Q: How does a small protein grip a surface made largely of loops, where glycines leave the backbone exposed and charged side chains lie among scattered nonpolar patches? That is the problem at this site on an Impact N-terminal domain-containing protein from Cutaneotrichosporon.

The target sequence, possibly a single domain of the protein, is: MLRSLSTSARAARRAGLPPKLAAAHDRRPPPQVYASDTVVDRKSRFLGHAASVASLGDVAAVVDLLLADKRIARATHPAIYAYRIGTESGSDDGGEAQAGSRLLALLEQHRVDNAVVVVTRWYGGSQLGADRFRRINEAGRDAMKAAGLGTVGVPPCDR

The starting minibinder is: MSREERRLRRLLRRAFRRALRKRGVRLTPELREVYRNLADKVIDNAKANGGKVDYDPEEIDESFFDYALRRALQ

In silico complex, binder last:
């Protein structure tokens, strides 16, 4: 059976959603999204968002909602993300090499399920090297804490 | 202007060329604008830091423009 993209999926692809999320996008209302405070290091800014999700359609709705905000959409790396929903998981580096898989590991470490975490980075002009992953994880943890997700606040394994 | 700025521009150009090559896409005026929109912001931020920029090729690699190219090539 041949698959064609809906009008919603085509708009999501134009907004920058990866094909898998764009294909799952169906204009459903997003779940409640919670935000971290901005994490700042050497003028780079990192902002985390987290939400409970039940399906890839919810994940797509969250990412699409965030990319509709011009401040986020104009970020250097607007949507580094990872999700876990039952036996399915996934991530996207969002332009920050290896960051998506590290966020997925963060979700696994904190036993967060049925959730998505998105980190936005505005590049501050200084490369952070490995420290960028610490800031990304910090923003992700702070967003999960704001959302009441998982075991955030349990002794960290990533220190 | 500075040596550091020229180095950052070289890194950004290399990353963009590699991203296009990976996708099998030729440079167009539209893609040149995609490059400038992102790269100029990066350079402006680096200049605001007093002109000194430390570089790590892994932080600015062929994936750096993924979001911008995903939007432009849809």
């Amino acid at each position: 059976m041949l698959r064609s993209l809906s009008t919603s999926a085509r708009a999501a692809r134009r907004a920058g959603l990866p094909p898998k999320l764009a294909a799952a996008h169906d204009r459903r209302p997003p779940p409640q999204v919670y935000a971290s405070d901005t994490v700042v290091d050497r003028k780079s800014r990192f902002l985390g968002h987290a939400a409970s999700v039940a399906s890839l359609g919810d994940v797509a709705a969250v990412v699409d909602l965030l990319l509709a905000d011009k401040r986020i959409a104009r970020a250097t790396h607007p949507a580094i993300y990872a999700y876990r929903i039952g036996t399915e998981s996934g991530s996207d580096d969002g332009g920050e090499a290896q960051a998506g898989s590290r966020l997925l590991a963060l979700l696994e470490q904190h036993r967060v399920d049925n959730a998505v975490v998105v980190v936005t980075r505005w590049y501050g002009g200084s490369q952070l090297g490995a420290d960028r992953f610490r800031r990304i994880n910090e923003a992700g943890r702070d967003a999960m804490k704001a959302a009441g997700l998982g075991t955030v606040g349990v002794p960290p394994c990533d220190r | 202007m500075s040596r550091e700025e020229r180095r950052l521009r070289r890194l950004l150009r290399r990353a963009f060329r590699r991203a296009l090559r990976k996708r099998g896409v030729r440079l167009t005026p539209e893609l040149r604008e995609v490059y400038r929109n992102l790269a100029d912001k990066v350079i402006d931020n680096a200049k605001a830091n007093g002109g000194k920029v430390d570089y790590d090729p892994e932080e600015i690699d062929e994936s750096f423009f993924d979001y911008a190219l995903r939007r432009a090539l849809q």

A: Such a site calls for matching hydrogen bonds, charge and shape together. Computation, not measurement, supplies the structures and decides whether a swap strengthens, weakens or maintains binding. Each candidate is compared with the template, meaning the best design so far.

Q: Binder loop residue I60 lightly brushes the target's Y123 and Q127. What does I60V do?

A: Predicted binding is much weaker, and no reliable complex emerges. Valine is only one carbon smaller, so those faint contacts hardly explain the loss. The isoleucine may help shape the binder's own loop.

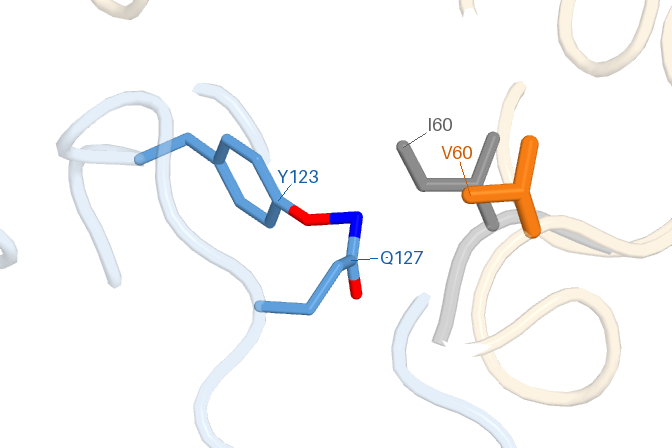
I60V beside target Y123 and Q127, with the old side chain gray, the new one orange and target residues blue. The close-ups each come from a single predicted structure, whose polar contacts are dashed; the text counts only contacts that most of the models share.

Q: R70, in the binder's third helix, hydrogen-bonds to the target's G16 backbone, rests against G16 and P18, and forms a salt bridge with D92. What about R70E?

A: The calculation strongly disfavors it and cannot place the binder with confidence. Glutamate cannot donate that hydrogen bond and would bring negative charge toward target D92, either of which could hurt.

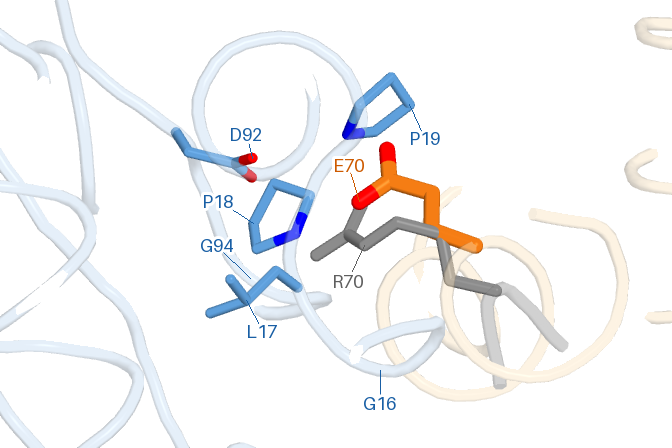
R70E with target G16, P18 and D92 among its neighbors.

Q: Binder loop residue D56 lies against target Q127 and hydrogen-bonds to it through its own backbone. How does D56E fare?

A: It is expected to reduce affinity, and the binding arrangement becomes uncertain. The charge is the same, so the likely difficulty is fitting a longer side chain into this loop.

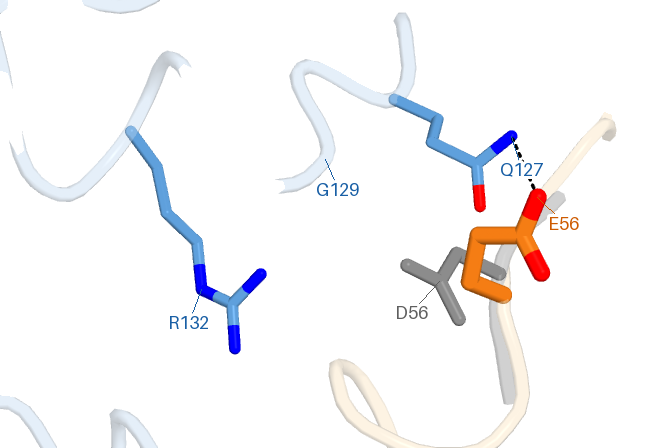
D56E near target Q127, G129 and R132.

Q: In the binder's second helix, N45 hydrogen-bonds to the backbone of target Y123 and touches G124. What happens with N45G?

A: Predicted binding is essentially unchanged, and the template stays. Glycine only grazes target G124 and G125. The lost hydrogen bond apparently adds little, perhaps because water can satisfy the same groups.

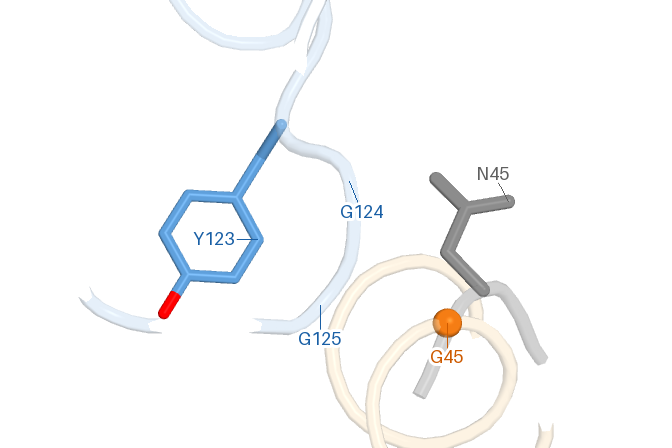
N45G alongside target Y123, G124 and G125.

Q: D66, in the binder's third helix, makes only glancing contact with target G95. And D66Y?

A: The modelled interaction gets weaker, with no dependable pose. So slight a contact offers little explanation, though the ring's bulk or the lost charge could matter.

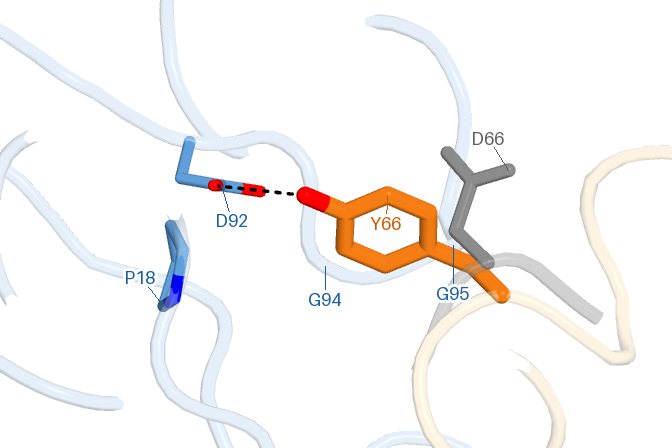
D66Y near target P18, D92, G94 and G95.

Q: L11, in the binder's first helix, just reaches target Q127. What comes of L11N?

A: This candidate is disfavored by the calculation, and its position on the target is unresolved. Asparagine is more polar and less suited to helices than leucine, so the cost may lie in the binder's own fold.

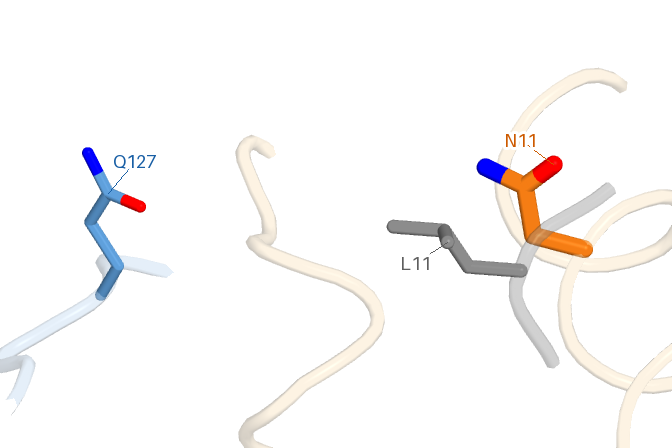
L11N and target Q127.

Q: Y67, in the binder's third helix, hydrogen-bonds to the target's A15 backbone and sits against its G16, L67 and P78. How does Y67H compare?

A: Predicted binding is weaker. Histidine keeps the packing but loses the hydrogen bond, and binder A46 no longer presses on target G125. Tyrosine's longer reach probably lets it pack and bond at once.

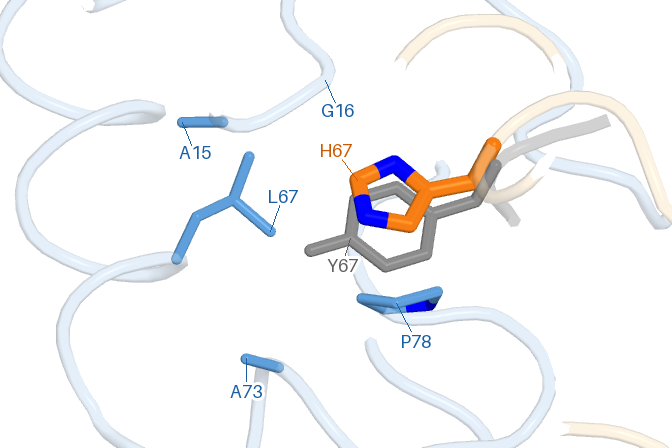
Y67H among target A15, G16, L67, A73 and P78.

Q: On the same binder helix, F64 rests on target T76 and H77. What is the result of F64L?

A: It is expected to reduce affinity sharply, and no convincing complex forms. Leucine is still hydrophobic, which suggests that this patch needs the size or flat face of the ring.

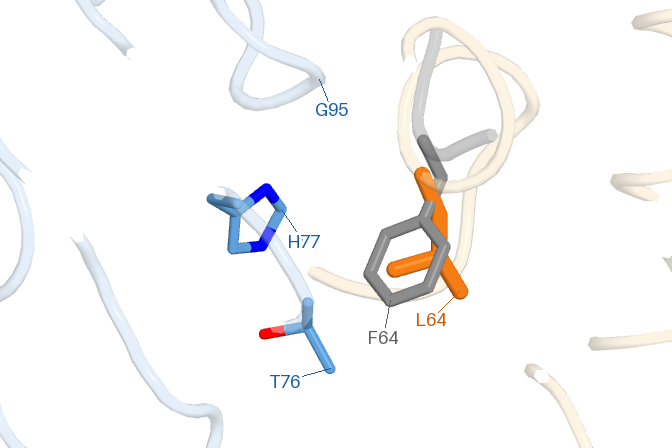
F64L beside target T76, H77 and G95.

Q: And F64I, which offers the same target pair, T76 and H77, a differently branched side chain?

A: Predicted binding is again far weaker, without a trustworthy pose. Neither branching pattern replaces phenylalanine, supporting the inference that aromatic shape counts here.

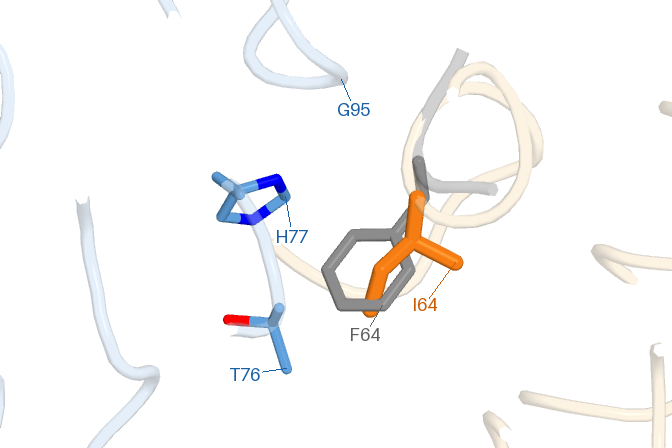
F64I beside target T76, H77 and G95.

Q: Binder loop residue E59 forms a salt bridge with target R121, hydrogen-bonds to the backbone of L128 and G129, and touches Q127 and R132. It also lies near the target's like-charged E96. What does E59H do?

A: The modelled interaction gets much weaker, and the binder has no clear placement. Any relief from repulsion is probably outweighed by losing a carboxylate that suits both arginine and backbone NH groups.

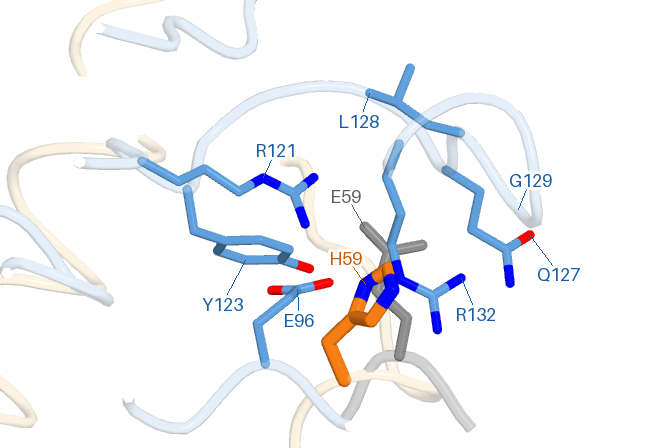
E59H with target residues including E96, R121, L128, G129 and R132.

Q: D54, also in a binder loop, skims target Q127. What about D54Y?

A: The calculation disfavors it and leaves the pose in doubt. The contacts do not explain why, although aspartate often helps organize turns.

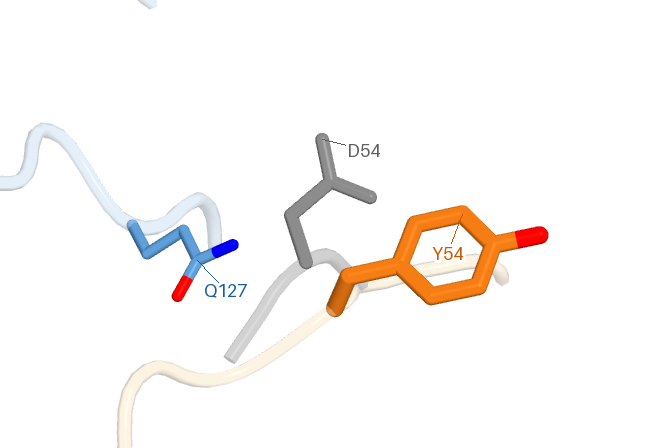
D54Y and target Q127.

Q: V42, in the binder's second helix, lies against target Y123. How does V42I fare?

A: Predicted binding is stronger, and this candidate becomes the template. I42 still meets Y123, while binder L8 gains contact with target G125 and binder E59 with target Y123. The extra carbon may improve how the helices sit. There are apparent costs: binder R70 loses its salt bridge to target D92, and binder D54 approaches the target's like-charged D131.

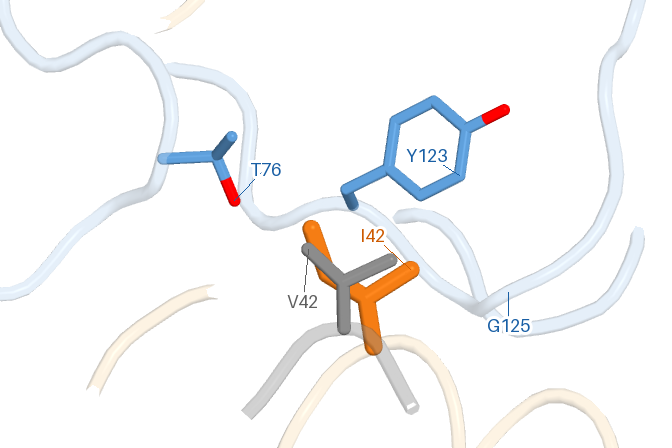
V42I near target T76, Y123 and G125.

Q: In this template, binder R70 still hydrogen-bonds to the target's G16 backbone and touches G16 and P18. What happens with R70Y?

A: A large drop in affinity is expected, with no well-defined complex. Since this template already lacks the salt bridge, arginine's value probably extends to its flexible reach and backbone hydrogen bond, which neither tyrosine nor glutamate seems to reproduce.

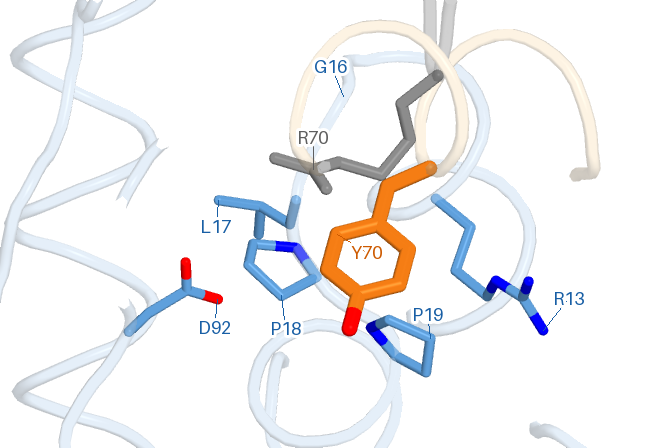
R70Y with target residues including R13, G16, P18 and D92.

Q: A48, in the loop after the binder's second helix, has marginal contact with target K43. What does A48P do?

A: It is expected to enhance affinity, so it joins V42I in the template. Proline makes no lasting target contact itself. However, binder N49 now meets target R42, and binder Y67 recovers its hydrogen bond to the target's A15 backbone, while binder N45 and V53 lose their packing against target G124 and Q127, respectively. Proline restricts the backbone, so it may help by setting the loop's shape.

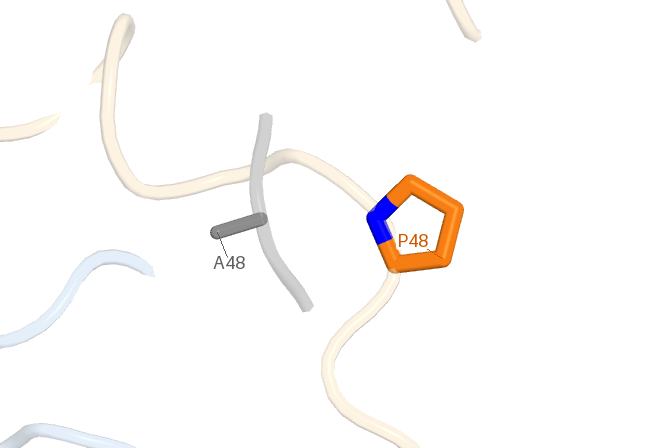
A48P, with the old binder laid onto the new pose and no target residue close enough to draw.

Q: Binder E59 now has salt bridges to both target R121 and R132, along with its hydrogen bonds to the L128 and G129 backbone. How does E59D compare?

A: Predicted binding is far weaker, and no credible pose remains. Aspartate keeps the charge but is one carbon shorter. Taken with E59H, this suggests that the site needs a carboxylate held at glutamate's length.

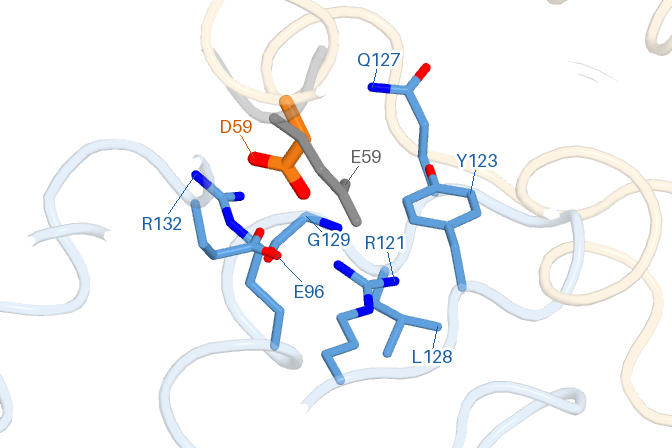
E59D laid onto the earlier design's pose, near target R121, L128, G129 and R132.

Q: Binder I42 contacts target Y123. With P48 in place, what does the reversal I42V do?

A: The modelled interaction gets weaker, so isoleucine stays. Valine still touches Y123, and binder N45 regains its hydrogen bond to that residue's backbone and its contact with target G124, but binder L8 loses its contact with target G125. That L8 contact accompanies isoleucine in both comparisons and may be part of its advantage.

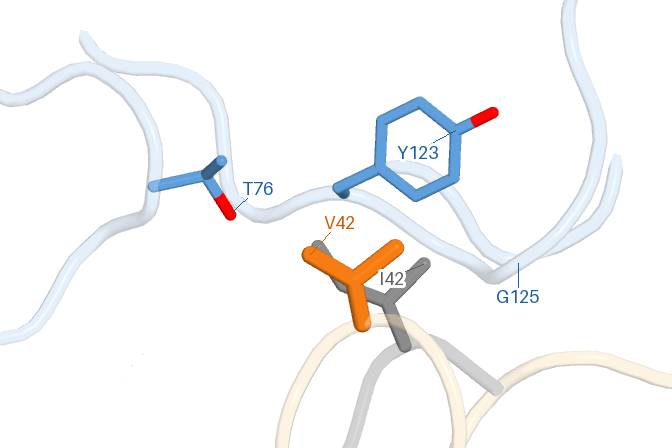
I42V near target T76, Y123 and G125.

Q: A46, in the binder's second helix, now only brushes target G125. What about A46R?

A: It is heavily disfavored by the calculation, which finds no secure placement. A long, charged side chain may not fit so near the target's backbone.

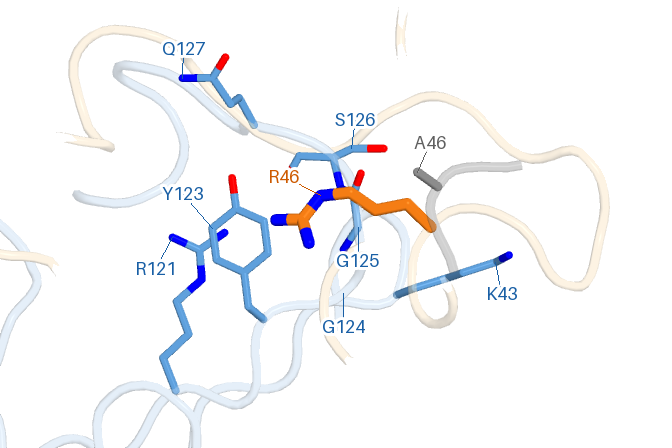
A46R laid onto the earlier design's pose, with target K43, R121 and Y123 through Q127.

Q: And A46S, at that same light contact with target G125?

A: Predicted binding is much weaker here too, and the pose is uncertain. Serine is small, so bulk alone cannot explain both candidates. The position may need a side chain that is both small and nonpolar, possibly for the binder's own packing.

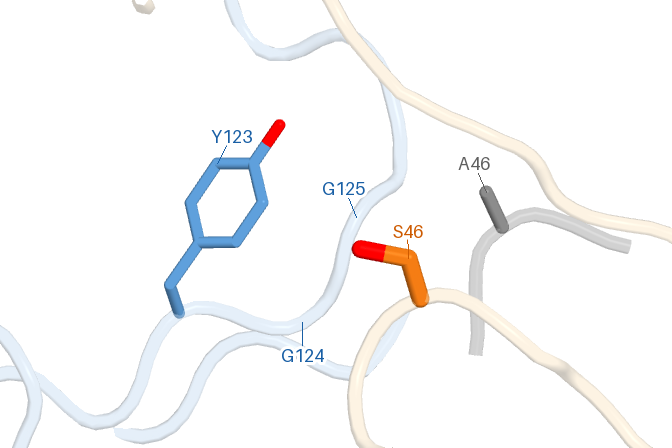
A46S alongside target Y123, G124 and G125.

Q: R7, in the binder's first helix, hydrogen-bonds to target Q127. What comes of R7H?

A: It is expected to reduce affinity greatly, leaving no reliable arrangement. Histidine is shorter and mostly uncharged, so it may miss Q127 or alter the local charge balance.

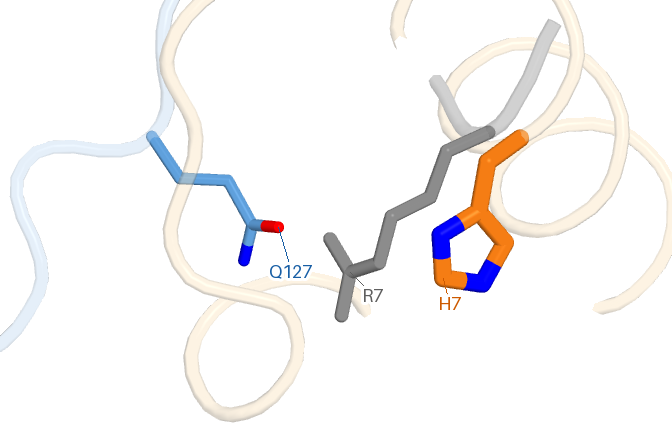
R7H laid onto the earlier design's pose, with target Q127.

Q: Which design comes out best overall?

A: The one carrying V42I and A48P. Its predicted binding is much stronger than the starting design's, and its interface is modelled with confidence.

Its sequence is: MSREERRLRRLLRRAFRRALRKRGVRLTPELREVYRNLADKIIDNAKPNGGKVDYDPEEIDESFFDYALRRALQ

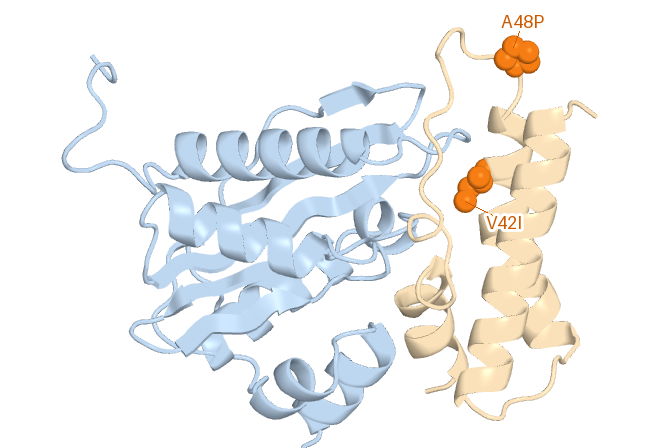
The whole final complex, with the target pale blue, the binder pale orange and the side chains changed by V42I and A48P as orange spheres.

Q: What does this target want from a binder?

A: The predictions favor glutamate at binder position 59, reaching target R121, R132 and the L128 and G129 backbone, with aspartate at 56 also pairing with R132. They favor closely fitted nonpolar side chains around target Y123, T76 and H77, namely isoleucines at binder positions 42 and 60 and phenylalanine at 64. Long hydrogen-bond donors complete the grip: binder Y67 and R70 for the target's A15 and G16 backbone, and binder R7 for target Q127.

Binder residues with little or no target contact matter too, with the calculation preferring proline at 48, alanine at 46, leucine at 11 and aspartate at 54 and 66, whereas position 45 tolerates glycine. The predictions argue against reversing the charge at 70, losing the ring at 64, or putting a polar side chain at 46. They also warn against assuming that similar residues are interchangeable, since a single carbon changes predicted binding at 42, 56, 59 and 60.